Mutations in a minibinder designed against Caproicibacter ferredoxin

The target is ferredoxin from Caproicibacter.

Target sequence: MTALLDRKNCIGCGLCAYTCPEVFRMADDGYAKIIQERVPREAERTVLVARDECPVNVISVSKKENDS

Starting binder sequence: QNLIKEKGARLLEIEMPGMRSFFFTFKEPLSEKEIERAKREGERIAKEFMRRNPEKYLRENKYRIEVWMSKTKRTLIIIVRRR

In silico complex, binder last:
């Protein structure tokens, strides 16, 4: 499972970093950054919650088929 | 008229340097008409919050209010942010 973040369009609400701190952190400029693109297993549910709750849809999540 | 109270939204508050965010999560997605009311209620809440702390938020116009609705239409997001 791989996550991507469009920082250019991030509003800096802090929700993704709160919801999924294994993948997202707040940078010093007040906007979210991704700290690892490969989603750890323990974060697979919460990264999807962060994607769905993002008001500006800047988070994309891809599932890898060969991980089955 | 208080849509947030009537629908029993859950509150989450996050504070970061130069920013405070309020998240009101509703049990069900809001309609378009309800979203417009919720956004107006959110702006009022942020203004009241800032007025309770005028030395920090109102002096010199250092902070602004942003109001957003989540993609799922379930979370009203209010951001009080330093310019």
């Amino acid at each position: 499972m791989t996550a991507l973040l469009d920082r250019k369009n991030c509003i800096g609400c802090g929700l993704c970093a709160y919801t999924c701190p294994e993948v997202f952190r707040m940078a010093d400029d007040g906007y979210a950054k991704i700290i690892q693109e490969r989603v750890p297993r323990e974060a697979e549910r919460t990264v999807l919650v962060a994607r769905d709750e993002c008001p500006v849809n800047v988070i994309s999540v891809s599932k890898k088929e060969n991980d089955s | 008229q208080n849509l947030i109270k009537e629908k029993g939204a859950r509150l989450l508050e996050i504070e970061m340097p130069g920013m405070r965010s309020f998240f009101f999560t509703f049990k069900e997605p809001l309609s378009e008409k309800e979203i417009e009311r919720a956004k107006r209620e959110g702006e009022r809440i942020a203004k009241e919050f800032m007025r309770r702390n005028p030395e920090k938020y109102l002096r010199e116009n250092k902070y602004r209010i942003e109001v957003w609705m989540s993609k799922t239409k379930r979370t009203l997001i209010i951001i009080v942010r330093r310019r």

All structures are predictions, and each effect on binding is judged from the computed interface rather than measured.

Mutant 1. L12F/M19Y/R81Q alters three contacts of the starting binder, the first template: Leu12 rests on target Tyr18, Met19 lies against target Cys13, and Arg81 hydrogen-bonds to the backbone of target Ile11. The modelled interface is about as good as before. The binder shifts, with Phe12 still on Tyr18 and Tyr19 hydrogen-bonded to the target backbone from Gly12 to Gly14, while Gln81 loses the Ile11 bond. Gains and losses may cancel.

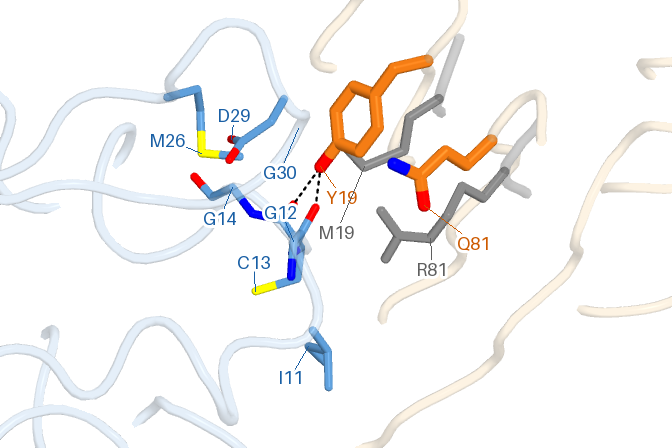
M19Y and R81Q near target Ile11 to Gly14, Met26, Asp29 and Gly30, with old side chains gray, new ones orange and target residues blue. These views use one predicted model apiece and draw its polar contacts as dashes; a bond that most other predictions lack is treated as absent in the text.

Mutant 2. I14K/K71H/R81E replaces Ile14, which lies on target Leu15 and Tyr18, Lys71, which grazes target Pro55 and Asn57, and the backbone-bonding Arg81. The calculation shows no clear preference. In a shifted pose, Lys14 hardly reaches Tyr18 and Glu81 has no stable partner, but His71 meets Asn57, and binder Ser70 and Thr72 hydrogen-bond to target Glu53. These loop contacts possibly offset what the strands give up.

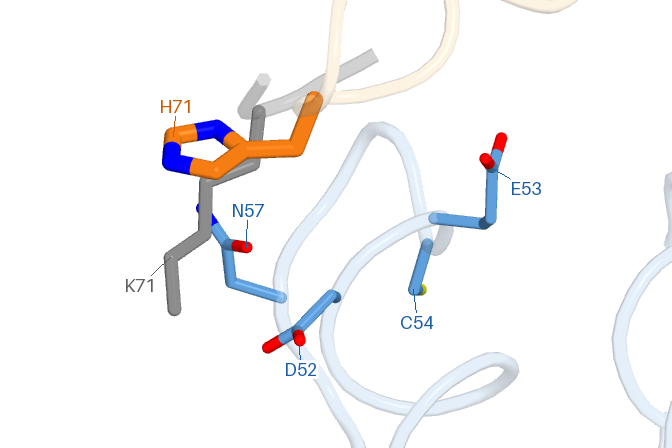
K71H with target Asp52, Glu53, Cys54 and Asn57.

Mutant 3. K71E/I79L/R81M again changes Lys71 and Arg81, together with Ile79, which covers target Ile11 and Cys13. The result is essentially level with the template. Glu71 contacts target Val56 and forms a main-chain hydrogen bond with target Pro55, and Leu79 sits on target Gly12 and Cys13. The new bond may compensate for the one to Ile11, which the nonpolar Met81 does not make.

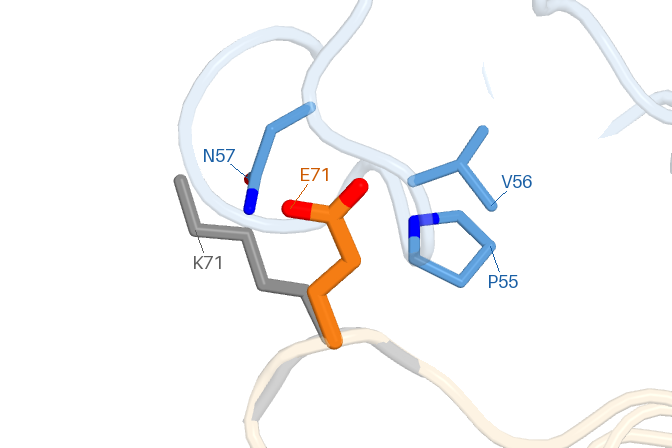
K71E beside target Pro55, Val56 and Asn57, with the old binder superimposed on the new pose.

Mutant 4. M19I/W68Y/R81K affects Met19, on target Cys13, and Trp68 and Arg81, both at target Ile11. The modelled interface neither improves nor deteriorates appreciably, so the starting design remains the template. Ile19 leaves Cys13, Tyr68 spans target Ile11, Pro55 and Val56, and Lys81, also a hydrogen-bond donor, keeps the backbone bond. The wider reach of Tyr68 perhaps balances the loss at position 19.

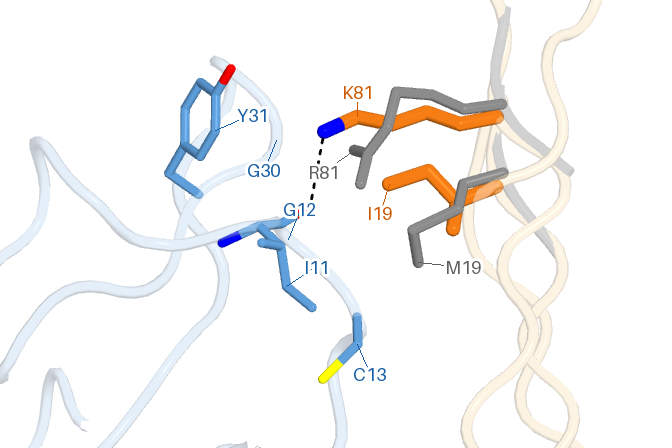
R81K and M19I with target Ile11, Gly12, Cys13, Gly30 and Tyr31.

Mutant 5. M16Y/W68Y/I79V substitutes Met16, which lies over target Gly14 and Met26, Trp68, on target Ile11, and Ile79, on Ile11 and Cys13. The modelled interface improves, and this mutant becomes the template. Tyr16 retains the methionine's contacts and adds a hydrogen bond to the Gly14 backbone. Tyr68 covers target Ile11, Cys13 and Pro55, Val79 keeps Cys13, and binder Phe23 trades Cys13 for target Gly14 and Tyr18. Tyrosine's ability both to pack and to hydrogen-bond plausibly helps at position 16, although no single mutation can be credited.

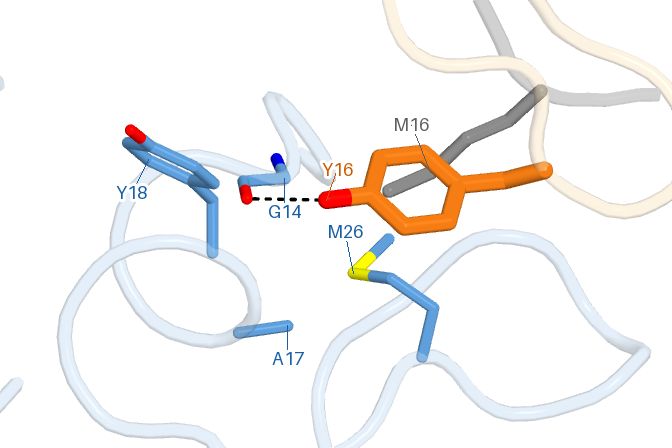
M16Y with target Gly14, Ala17, Tyr18 and Met26.

Mutant 6. R81K alone replaces an arginine that now hydrogen-bonds to the target backbone at Ile11, Gly12 and Gly30. The calculation disfavors it. Lys81 holds only Ile11, and binder Phe23 loses target Gly14 and Tyr18. A guanidinium group can bridge more carbonyls than a lysine amine, which may explain why replacement is costly here but tolerated in the starting design, where Arg81 bonds to Ile11 alone.

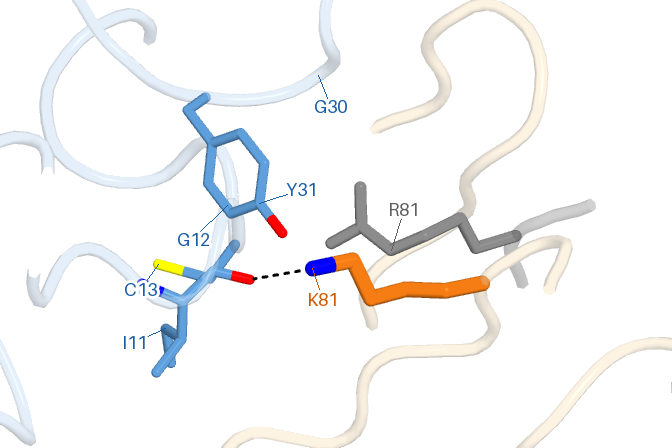
R81K beside target Ile11, Gly12, Cys13, Gly30 and Tyr31.

Mutant 7. Y16L/F23I/Y68V makes three aromatic residues aliphatic: Tyr16 on target Gly14 and Met26, Phe23 on target Gly14, Leu15 and Tyr18, and Tyr68 on target Ile11, Cys13 and Pro55. The mutant is disfavored by the calculation. Its placement on the target is too uncertain for new contacts to be described. The smaller side chains probably cover less of this surface than the rings do, but their separate effects are unknown.

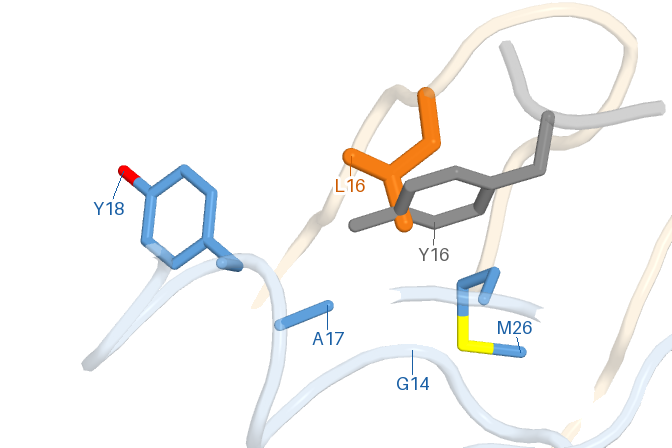
The site of Y16L, with target Gly14, Ala17, Tyr18 and Met26.

Mutant 8. L12A shortens the leucine that rests on target Tyr18. The calculation favors the mutation, which is carried forward. Ala12 still contacts Tyr18, while binder Tyr16 leaves target Gly14 and hydrogen-bonds to the backbone of target Met26. A methyl group appears sufficient here and may let the first strand settle more comfortably against the target.

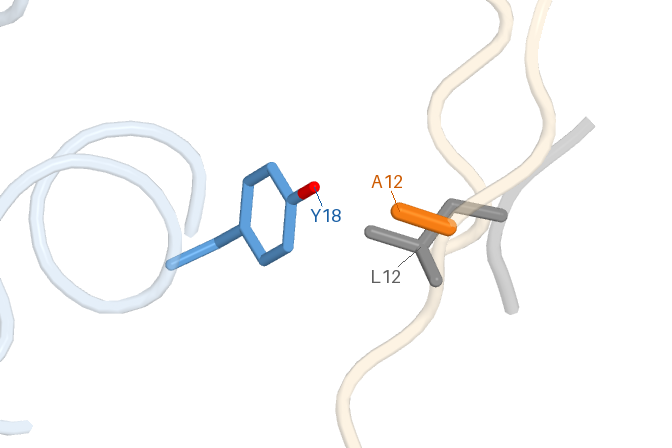
L12A next to target Tyr18.

Mutant 9. E66V/V79I changes Glu66, which only brushes target Ile11, and restores isoleucine in place of Val79, on target Cys13. The modelled interface deteriorates. Val66 makes no lasting contact, and Ile79 stays on Cys13. Binder Tyr68 moves from Cys13 to target Pro55, and binder Thr75 gains target Leu15 and Glu53. The larger residue at 79 may crowd Tyr68, though the loss of Glu66 could also be responsible.

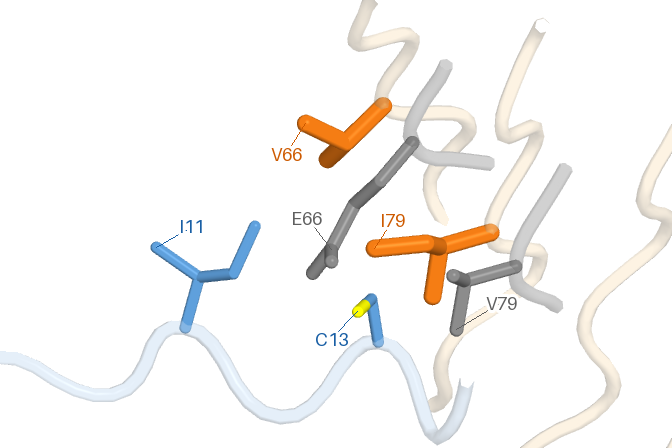
V79I and E66V with target Ile11 and Cys13.

Mutant 10. A12F/F23A swaps the side chains of Ala12, on target Tyr18, and Phe23, on target Gly14, Leu15 and Tyr18. A large deterioration of the modelled interface follows. Phe12 contacts Tyr18, but Ala23 scarcely reaches Leu15, and target Met26 loses its bond to binder Tyr16 and its packing with binder Met19. Since Phe12 is tolerated in mutant 1, albeit in another background, removal of the ring at 23 is the likelier cause.

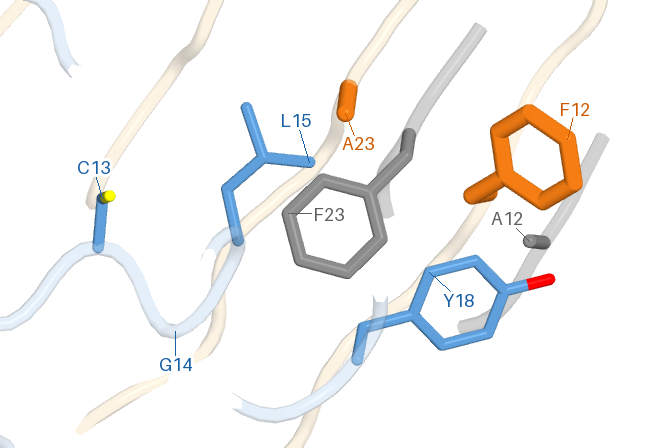
F23A and A12F with target Cys13, Gly14, Leu15 and Tyr18.

Mutant 11. M19I/M69A/K71E replaces Met19, on target Met26, Met69, at the fringe of target Pro55, and Lys71, which now lies against target Asp52 and Asn57 and hydrogen-bonds to Asn57 and the Glu53 backbone. The calculation disfavors the combination. Ile19 moves to target Gly30, Ala69 remains marginal, and Glu71 keeps only the main-chain bond. A carboxylate beside the acidic Asp52 and Glu53 is a plausible liability; in mutant 3, where it is tolerated, it sits by target Pro55 and Val56 instead.

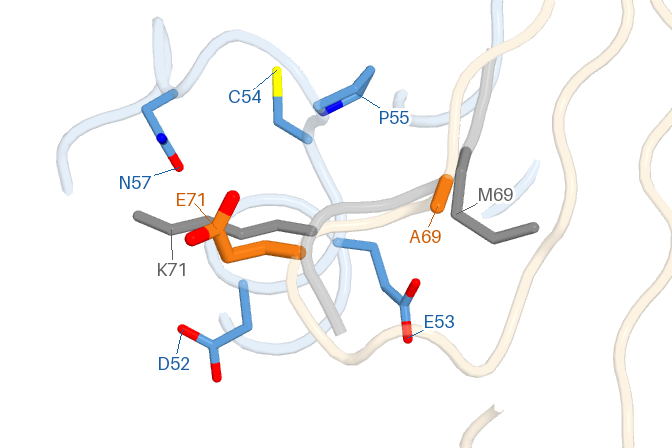
K71E and M69A with target Asp52 to Pro55 and Asn57.

Mutant 12. A38V/K71H pairs a change at Ala38, a helical residue with no stable target contact, with another replacement of Lys71 at target Asp52, Glu53 and Asn57. The modelled interface improves, and both mutations enter the template. His71 gives up Asp52 but preserves the Glu53 main-chain bond and the packing and hydrogen bond with Asn57. Val38 stays off the interface. With nothing gained, the contacts do not explain the improvement.

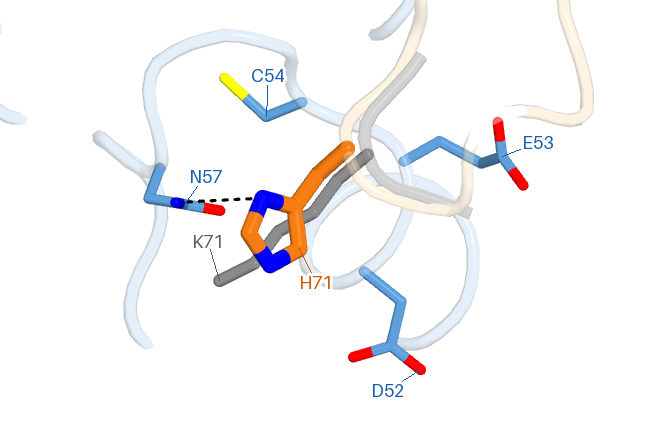
K71H beside target Asp52, Glu53, Cys54 and Asn57.

Mutant 13. I14A/S21A/T75I alters Ile14, on target Tyr18, Ser21, hydrogen-bonded to the backbone of target Cys13, and Thr75, which skims target Leu15 and Glu53. Favored by the calculation, this mutant becomes the template. Both alanines make only faint contact, whereas Ile75 packs against Leu15 and Glu53. Binder Tyr16 returns its hydrogen bond from target Met26 to Gly14 and also meets target Ala17. Added nonpolar packing and the reseated tyrosine may together outweigh the lost serine bond.

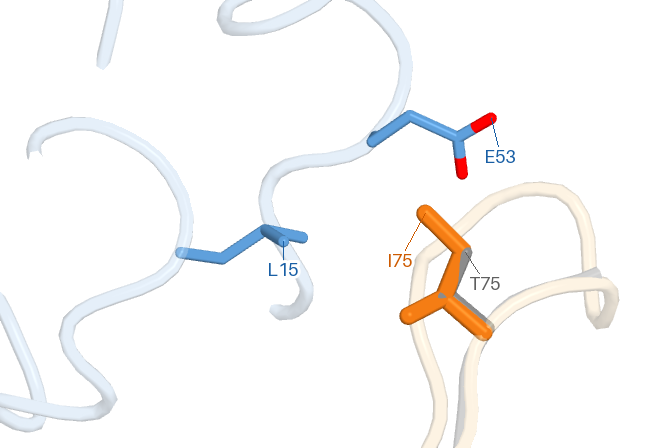
T75I with target Leu15 and Glu53.

Mutant 14. Y68R/S70R puts arginine in place of Tyr68, on target Ile11 and Cys13, and Ser70, which touches and hydrogen-bonds to target Glu53. The calculation strongly disfavors the pair. No reliable binding geometry emerges. A charged group probably suits the nonpolar Ile11 and Cys13 patch poorly, and arginine may be too bulky at 70 despite the nearby glutamate.

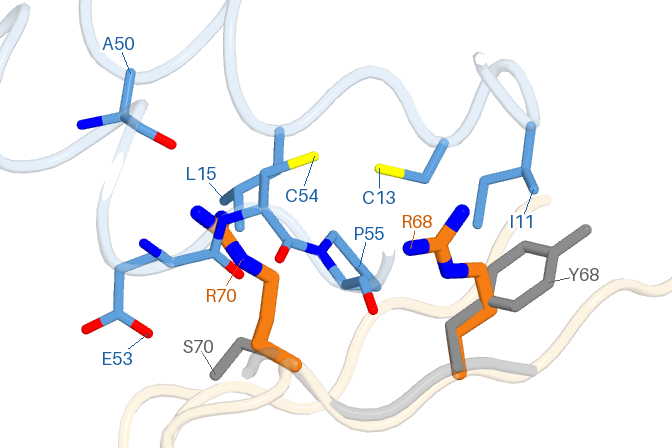
S70R and Y68R, with the mutant superimposed on the template's pose, near target residues including Ile11, Cys13, Glu53 and Pro55.

Mutant 15. Y16L/F23I/R81K changes Tyr16, which now hydrogen-bonds to the target backbone at Gly14 and Tyr18, Phe23, on target Gly14, Leu15 and Tyr18, and Arg81, bonded to target Gly12 and Gly30. The modelled interface deteriorates sharply. Leu16 still lies on target Gly14 and Met26 but lacks the hydrogen bonds, Ile23 retains only Tyr18, and Lys81 bonds only to Gly12. Binder Ile77 also loses target Cys13 and Pro55. In line with mutants 6, 7 and 10, lost backbone bonds and reduced aromatic coverage probably both contribute.

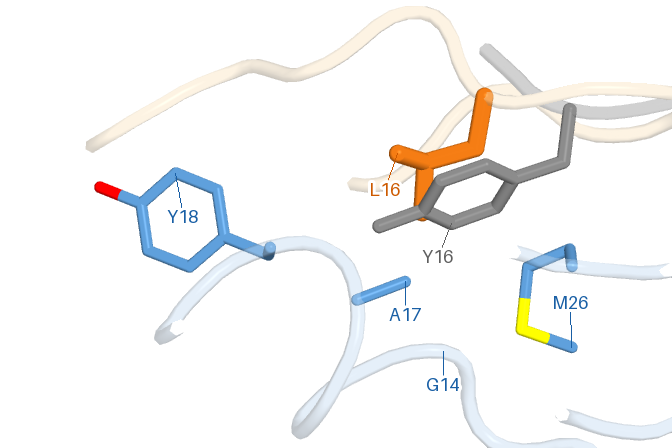
Y16L with target Gly14, Ala17, Tyr18 and Met26.

Mutant 16. R20H/L58P replaces Arg20, in the second strand, and Leu58, in a loop, neither of which contacts the target consistently. The calculation favors the mutant, and both mutations are kept. His20 and Pro58 likewise remain off the interface, so the contacts offer no explanation. An effect on the binder's own fold, such as loop stiffening by proline, is possible.

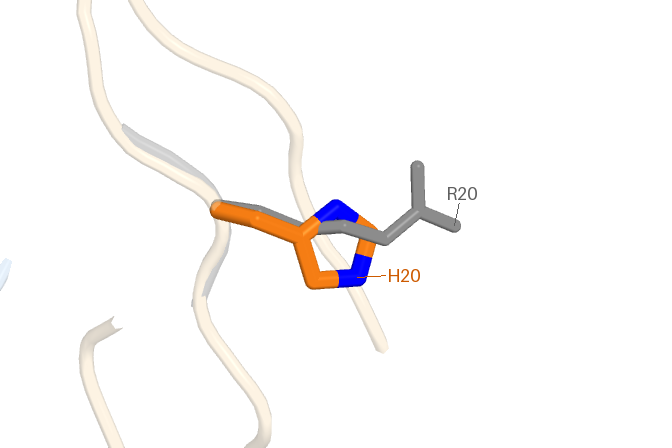
R20H, with no target residue near enough to be drawn.

Mutant 16 is the best design overall, with a confidently predicted interface that the calculation strongly favors over the starting one. It carries L12A/I14A/M16Y/R20H/S21A/A38V/L58P/W68Y/K71H/T75I/I79V.

Final binder sequence: QNLIKEKGARLAEAEYPGMHAFFFTFKEPLSEKEIERVKREGERIAKEFMRRNPEKYPRENKYRIEVYMSHTKRILIIVVRRR

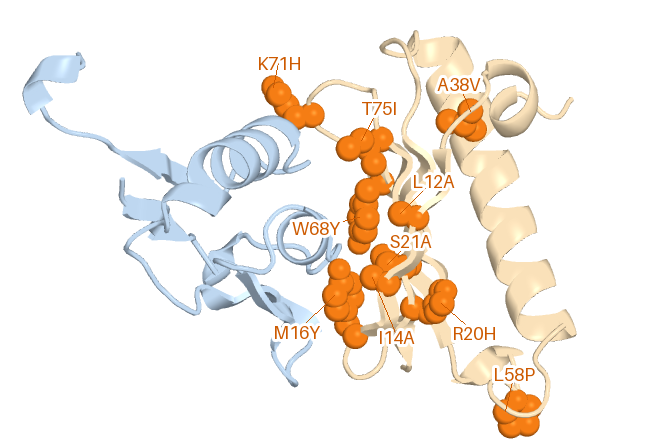
The final complex, with the target pale blue, the binder pale orange and side chains that differ from the start as orange spheres.

Against this target, the predictions favor aromatic binder residues over the stretch from Ile11 to Tyr18. Tyr16 covers target Gly14, Ala17 and Met26 while hydrogen-bonding to the backbone, Phe23 covers target Gly14, Leu15 and Tyr18, and Tyr68 covers target Ile11 and Cys13. Around these rings, the favored design has small side chains at binder positions 12, 14 and 21, though only Ala12 is tested alone, and aliphatic Ile75, Ile77 and Val79 against the target patch of Cys13, Leu15 and Pro55. The preferred polar anchors are Arg81, bridging the target backbone at Gly12 and Gly30, and the uncharged loop of Ser70, His71 and Thr72, bonding to target Glu53 and Asn57.

Mostly on the evidence of combined mutations, the predictions argue against smaller aliphatic residues in place of the three rings, arginine at binder positions 68 and 70, and an acidic residue at 71 when it faces target Asp52 and Glu53. They also disfavor lysine at 81 once arginine bridges several backbone sites.